Shaping a nanobody against a YlxR family protein

Target, a YlxR family protein from Anaerolineae (possibly one domain of it): MSGPTKRSRRPKHVPQRTCVVCREKTDKRQLTRIVYNDDVGVVVDPTGKLHGRGAYLCRKPTCWQKMAQGTVLDHALRTAIPPETKAELLHHYQTRLAIQPESVTGG

Starting nanobody: QVQLQESGGGLVQPGGSLRLSCAASGFTDDIVAMRWYRQAPGEEREFVAFIRLSGVYTNYADSVKGRFTISRDNGKNTLYLQMNSLKPEDTAVYFCVAFDYSGNRSWGQGTQVTVSS

This is the structural model for those sequences.
Amino acid sequence: MSGPTKRSRRPKHVPQRTCVVCREKTDKRQLTRIVYNDDVGVVVDPTGKLHGRGAYLCRKPTCWQKMAQGTVLDHALRTAIPPETKAELLHHYQTRLAIQPESVTGG
Amino acid sequence: QVQLQESGGGLVQPGGSLRLSCAASGFTDDIVAMRWYRQAPGEEREFVAFIRLSGVYTNYADSVKGRFTISRDNGKNTLYLQMNSLKPEDTAVYFCVAFDYSGNRSWGQGTQVTVSS
């Protein structure tokens, strides 16, 4: 029995995904899914529950800045994304995703 | 659990104006977008206007573009629909809907708009 749990000694089986900007692979839980959803358009999908074509970005600020300035996300989602929508995505990142230290301004 | 309450509907003559309000309460920080829909008797519900609350993106049905404006109160959880140049075809119950980041939709109970001479 070469094992349905062969290499089951691996402590976790976590899917990896690639950041569409820097192309680094990592644990998908460390990445942010952006989705093209029919109801709300192109938005961050924190729960993975929004239906639609998705793409992933890592937490590096430079990747989000490049996403906002370029068309990498447009190609990944196969839709034209208005500049104001990219600014919304960057703002969401800056206010809800990048700021882990609660002392950034409210301290 | 977002709760929505519409107001501002009523009877108005063709060419007139109304402003609808939609007050959101509950876990409003999780709202990603809001919409207005309308439904005339015997008709299917139709899209009217859309706004994403994380920014300034808005979109409108072709039938209302240029006449209706969706907006929100700055810093408040109130959505507005300014309706100008109203036509009898705009007669319907208008519903406010909120979409959250968990994929949930919350509907209000609706407010009646009647455009008649």
């Amino acid at each position: 029995m070469s094992g349905p749990t062969k290499r089951s000694r691996r402590p976790k089986h976590v899917p990896q995904r690639t950041c569409v900007v820097c192309r680094e692979k990592t644990d998908k839980r460390q990445l942010t899914r952006i989705v093209y959803n029919d109801d709300v358009g192109v938005v961050v999908d924190p729960t993975g529950k929004l239906h639609g074509r998705g793409a992933y970005l890592c937490r590096k600020p430079t990747c989000w800045q490049k996403m906002a300035q370029g068309t990498v996300l447009d190609h990944a989602l196969r839709t034209a994304i208005p500049p104001e929508t990219k600014a919304e995505l960057l703002h969401h990142y800056q206010t809800r995703l990048a700021i882990q230290p609660e002392s950034v301004t409210g301290g | 659990q977002v709760q929505l309450q519409e107001s501002g509907g009523g009877l108005v003559q063709p060419g007139g104006s109304l402003r609808l309000s939609c007050a959101a309460s509950g876990f409003t920080d999780d709202i990603v977008a809001m919409r207005w829909y309308r439904q005339a008797p015997g008709e299917e519900r139709e899209f009217v206007a859309f706004i994403r609350l994380s920014g300034v993106y808005t979109n409108y049905a072709d039938s209302v573009k240029g006449r209706f404006t969706i907006s929100r109160d700055n810093g408040k959880n109130t959505l507005y629909l300014q309706m100008n140049s109203l036509k009898p075809e705009d007669t319907a119950v208008y519903f406010c809907v909120a979409f959250d980041y968990s994929g949930n939709r919350s509907w209000g109970q609706g407010t009646q708009v009647t455009v008649s001479s």

The site centers on a target strand, V40 to V44, with loops on either side and a nearby helix bearing T85, E88 and H92. Numbering runs sequentially along each chain, without an antibody scheme. Every structure and binding outcome here is computed, not measured. Each round mutates the nanobody's parent sequence, meaning the best design so far.

Round 1. In CDR2, F50 rests against target V40, S54 hydrogen-bonds to target E88, and Y57 contacts target E84. Is there any binding penalty from F50L, S54T and Y57K?

Prediction: Yes, a large one, and the parent sequence stays. The variant has no reliable placement on the target. Losing two aromatic rings may be costly, but no mutation is tested alone.

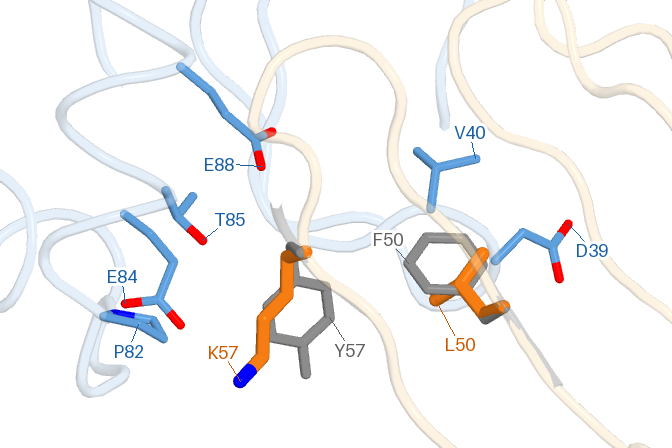
Y57K and F50L overlaid on the parent pose near target V40 and E84, with old side chains gray, new ones orange and target residues blue. Only one of the repeated predictions is pictured each time, with dashes for its possible hydrogen bonds; some don't hold up in repeat predictions, and the text doesn't count them.

Round 2. S54 bonds to target E88, while G103 in CDR3 only grazes target L50. Does the S54I, G103N variant lose affinity?

Prediction: No, it gains affinity and becomes the parent sequence. I54 trades the E88 bond for contact with target H92. N103 lies against target L50 and H51, hydrogen-bonding to H51 and to the backbone of K49 and H51. Binder Y101 also reaches L50, while binder R52 loses some packing with E88. Asparagine's amide can both donate and accept hydrogen bonds, which plausibly anchors CDR3, though the two mutations share the credit.

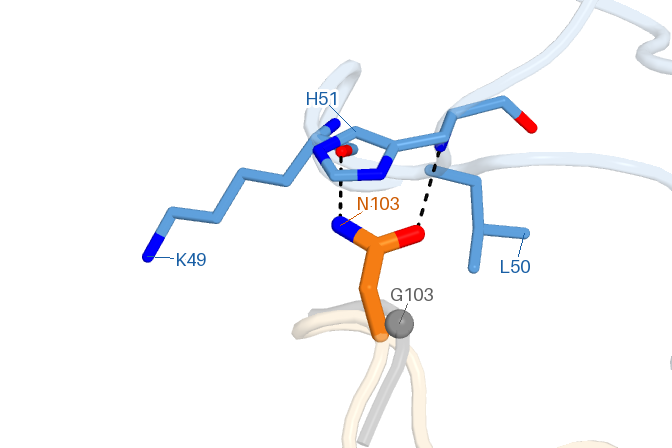
G103N beside target K49, L50 and H51, with the old binder overlaid on the new pose.

Round 3. V32 in CDR1 sits against target V40 and V43, Y57 meets target E84, and S102 in CDR3 brushes target K49. What would you expect from V32L, Y57R and S102P?

Prediction: Expect much weaker binding, with no credible complex, so the parent sequence stands. Leucine might crowd the valines, or proline might distort CDR3; the causes cannot be separated.

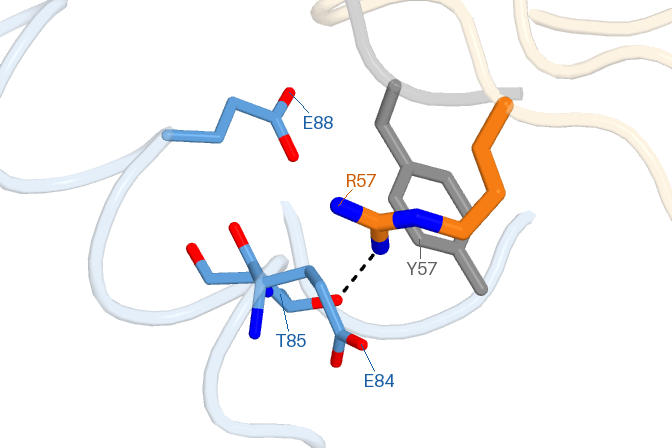
Y57R near target E84, T85 and E88.

Round 4. F99 in CDR3 lies against target D39 and V40. Is the interaction likely to be reinforced by F99L?

Prediction: No, it is likely undermined severely, and F99 stays. L99 touches the same residues, so the contacts do not explain the drop. A flat ring may fill this space better than a branched chain.

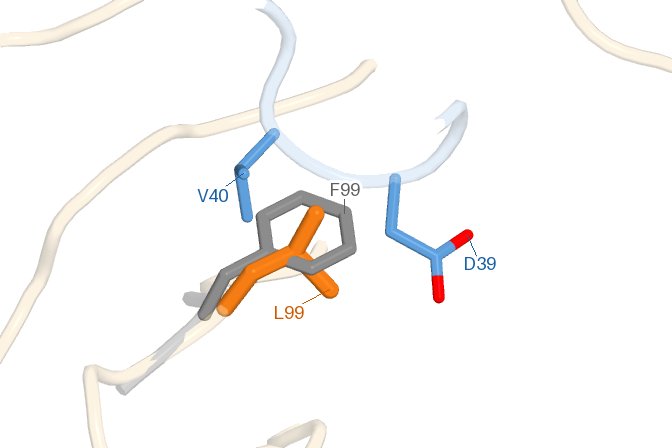
F99L beside target D39 and V40.

Round 5. I54 contacts target H92, Y57 contacts target E84, and Y101 in CDR3 covers target P46 and L50. Do I54M, Y57V and Y101R carry a binding penalty?

Prediction: Yes, a heavy one, and the parent sequence is kept. No dependable pose emerges. Aromatic rings stack well on proline, making the loss of Y101 one suspect among the three.

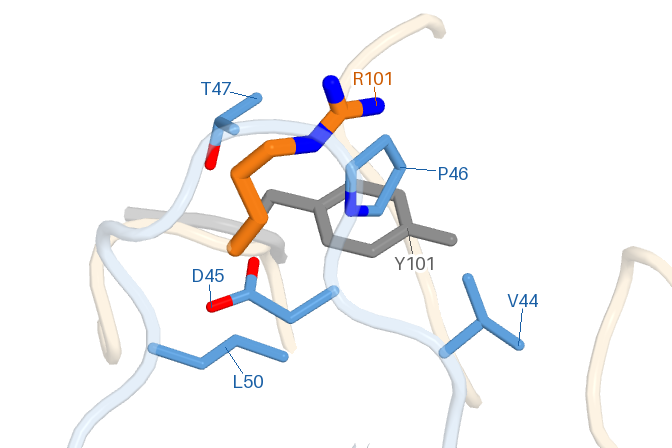
Y101R overlaid on the parent pose near target P46, T47 and L50.

Round 6. R35 in CDR1 leans on target D39 and bonds to the backbone of D38 and D39. Y57 touches target E84, and R105 in CDR3 forms a salt bridge with D39. Does the R35Y, Y57W, R105Q variant lose affinity?

Prediction: Yes, a great deal, and it is set aside without a convincing pose. Removing two positive charges beside an acidic loop is a plausible cause, although the bulky tryptophan may contribute.

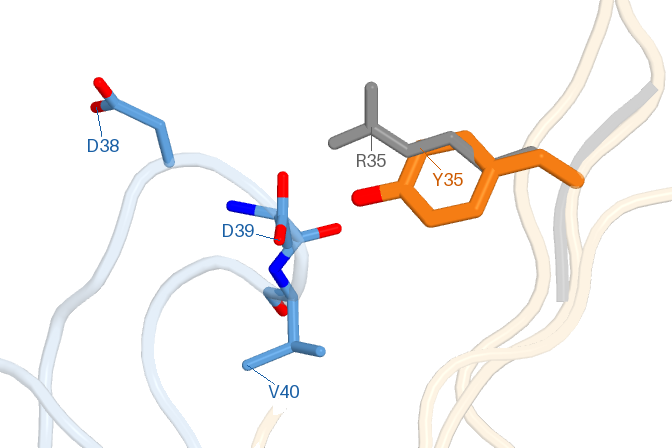
R35Y overlaid on the parent pose near target D38, D39 and V40.

Round 7. F99 still rests on target D39 and V40. What would you expect if F99Y were applied?

Prediction: Expect stronger binding; this becomes the parent sequence. Y99 keeps both contacts, while binder R35 gives up its D38 backbone bond and its packing against D39. The contacts do not account for the gain. Tyrosine retains the ring that leucine lacked, and its hydroxyl may suit the polar surroundings.

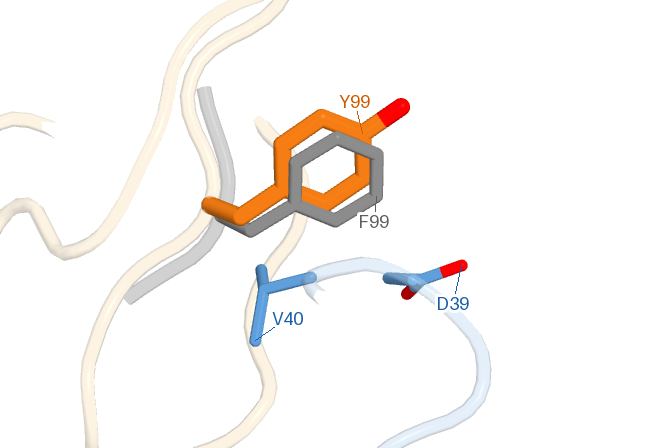
F99Y beside target D39 and V40.

Round 8. I54 touches target H92, Y99 touches target D39 and V40, and R105 pairs with D39. Are I54S, Y99L and R105N likely to reinforce the interaction?

Prediction: No, they likely undermine it badly, leaving the parent sequence in place. The model finds no trustworthy arrangement. Leucine at 99 was already costly alone, and losing the salt bridge may add to that.

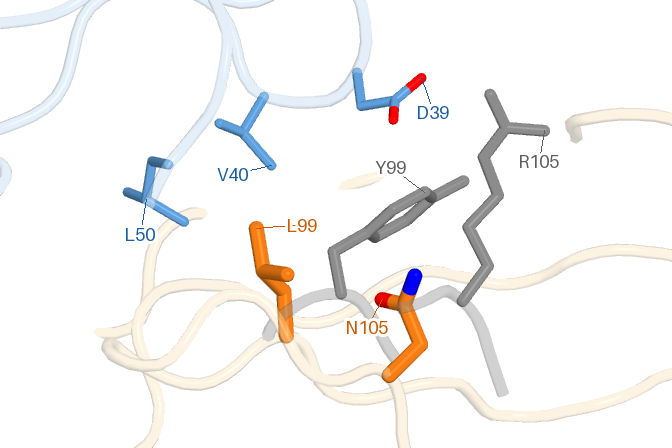
Y99L and R105N near target D39, V40 and L50.

Round 9. Y101 now spans target P46, T47 and L50. Is there any binding penalty from Y101R alone?

Prediction: Yes, a large one, so Y101 stays. This single mutation is enough to leave the pose uncertain. The loop appears to prefer a broad ring to a flexible, charged chain, which could also explain round 5.

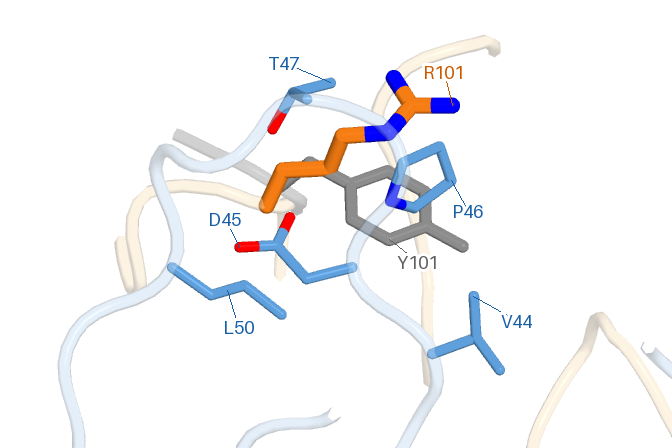
Y101R overlaid on the parent pose near target D45, P46, T47 and L50.

Round 10. V32 contacts target V40 and V43, R35 bonds to the target D39 backbone, and Y101 covers target P46, T47 and L50. Does the V32F, R35K, Y101Q variant lose affinity?

Prediction: Yes, sharply, and the parent sequence holds. No clear binding mode appears. The ring at 101 is gone again, and phenylalanine may be too large at 32.

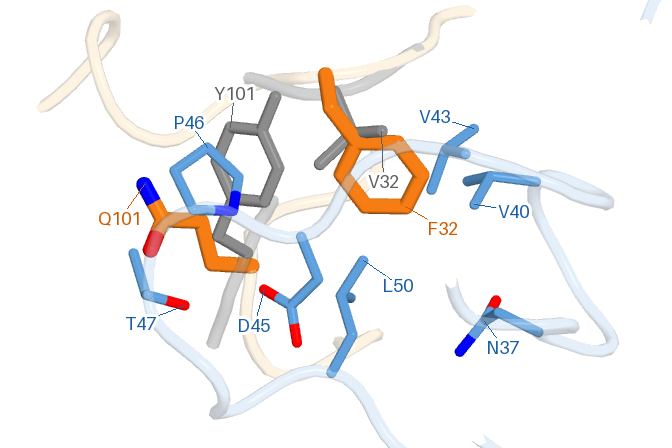
Y101Q and V32F overlaid on the parent pose near target V40, V43, P46 and L50.

Round 11. R35 bonds to the target D39 backbone, Y57 skims target E84, T85 and E88, and Y99 lies on target D39 and V40. What would you expect from R35L, Y57F and Y99D?

Prediction: Expect far weaker binding and no settled pose; nothing is carried forward. Aspartate at 99 would put a negative charge beside D39 just as a positive one leaves position 35, so repulsion is a reasonable guess.

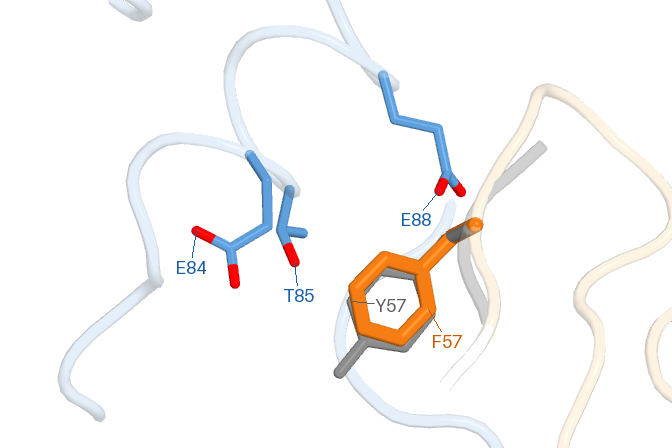
Y57F overlaid on the parent pose near target E84, T85 and E88.

Round 12. D30 in CDR1 has no lasting target contact, I54 touches target H92, and D100 in CDR3 grazes target L50. Are D30S, I54Q and D100L likely to reinforce the interaction?

Prediction: Yes, likely reinforced, giving a new parent sequence. Q54 keeps H92, reaches target V43 and V44, and hydrogen-bonds to the V44 backbone. S30 and L100 engage no more than their predecessors, and binder Y101 loses target L50. Glutamine's reach and amide offer the most visible explanation, but shedding two negative charges near an acidic site could also help.

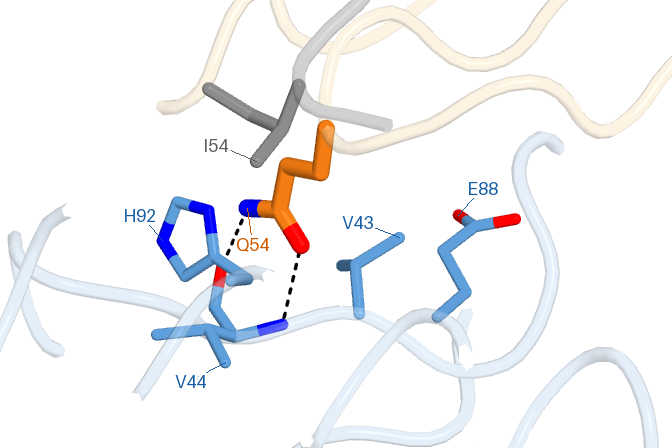
I54Q among target V43, V44, E88 and H92.

Round 13. Q54 contacts target V43, V44 and H92 and bonds to the V44 backbone, while Y99 rests on target D39 and V40. Do Q54S and Y99R bring a binding penalty?

Prediction: Yes, a penalty, and the parent sequence remains. S54 touches H92 and bonds to target E88 but no longer reaches the strand. R99 keeps its neighbors, and both it and binder R35 form salt bridges with D39. Binder Y101 swaps packing for a backbone bond at target T47 and regains L50, while binder N103 loses its bond to target K49. The added charge pairs apparently cannot make up for what is lost.

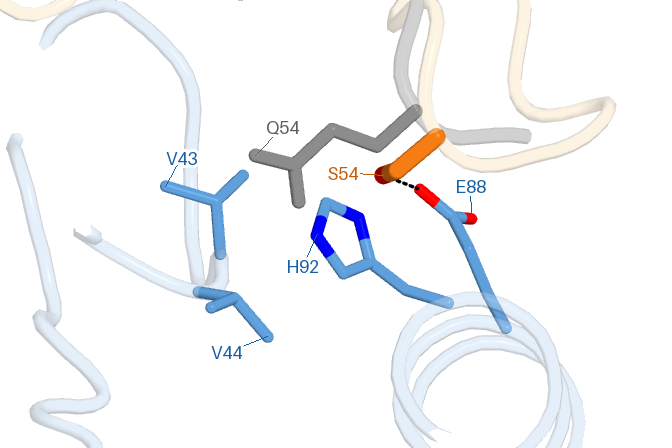
Q54S among target V43, V44, E88 and H92.

Round 14. R52 in CDR2 bonds to the target V40 backbone and T85, rests on V43, and forms a salt bridge with E88. N103 holds the target's K49 to H51 loop. Does the R52Y, N103R variant lose affinity?

Prediction: Yes, by a wide margin, so both original residues stay. The complex cannot be modelled with confidence. Two hydrogen-bonding hubs change at once, and either could be responsible.

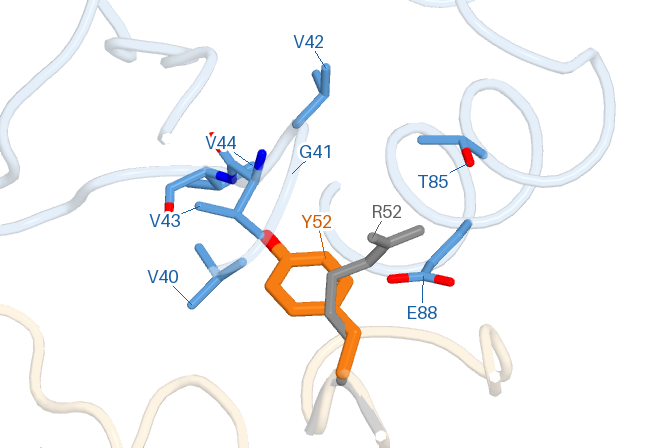
R52Y overlaid on the parent pose near target V40, V43, T85 and E88.

Round 15. R52 links the target strand to T85 and E88, Q54 meets target V43, V44 and H92, and Y99 covers target D39 and V40. What would you expect from R52L, Q54R and Y99L?

Prediction: Expect much weaker binding, with no reliable docking; the parent sequence is unchanged. Leucine cannot supply the polar bonds of R52, and its poor showing at 99 may recur here.

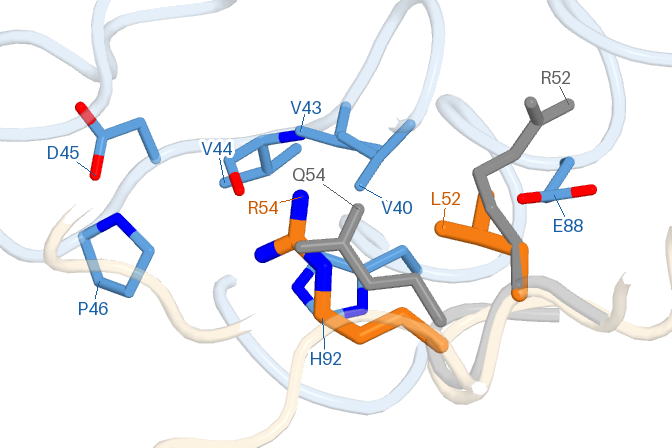
R52L and Q54R overlaid on the parent pose near target V43, V44, E88 and H92.

Round 16. G55 in CDR2 makes only glancing contact with target E88. Is G55R likely to reinforce the interaction?

Prediction: No, it likely undermines it, and G55 stays. R55 presses against E88 without forming a salt bridge. Binder Y101 gains target D45, but binder R52 loses its bond to target T85. The added bulk may disturb R52, or the loop may need glycine's flexibility.

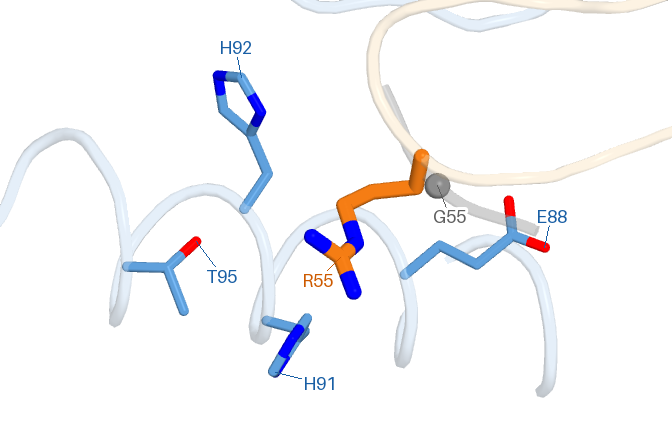
G55R near target E88, H91, H92 and T95.

The best design overall comes from round 12 and carries D30S, S54Q, F99Y, D100L and G103N relative to the start. It has a confidently modelled interface and is predicted to bind far better than the starting nanobody.

Final sequence: QVQLQESGGGLVQPGGSLRLSCAASGFTDSIVAMRWYRQAPGEEREFVAFIRLQGVYTNYADSVKGRFTISRDNGKNTLYLQMNSLKPEDTAVYFCVAYLYSNNRSWGQGTQVTVSS

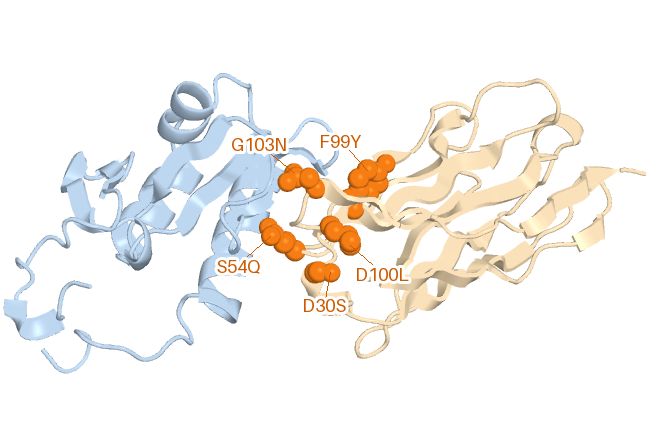
The final complex, with the target pale blue, the binder pale orange and side chains that differ from the start as orange spheres.

What does this target want from a binder?

The predictions favor aromatic rings in CDR3: tyrosine at 99 over target D39 and V40, and at 101 over target P46 and T47. They also favor amides that reach exposed target backbone, Q54 at V44 and N103 at K49 and H51, although each arrived alongside other mutations.

The best model keeps binder V32, A33 and F50 around target V40, R35 and R105 at target D39, and R52 between the strand and helix, with binder Y57 making a backbone bond at target E88. None of these is tested alone, so their individual importance is less certain.

The predictions argue most directly against leucine at 99, arginine at 101 and arginine at 55. Although the site is acidic in places, adding positive charge is no shortcut: every variant that introduces an arginine is predicted to bind less well than its parent.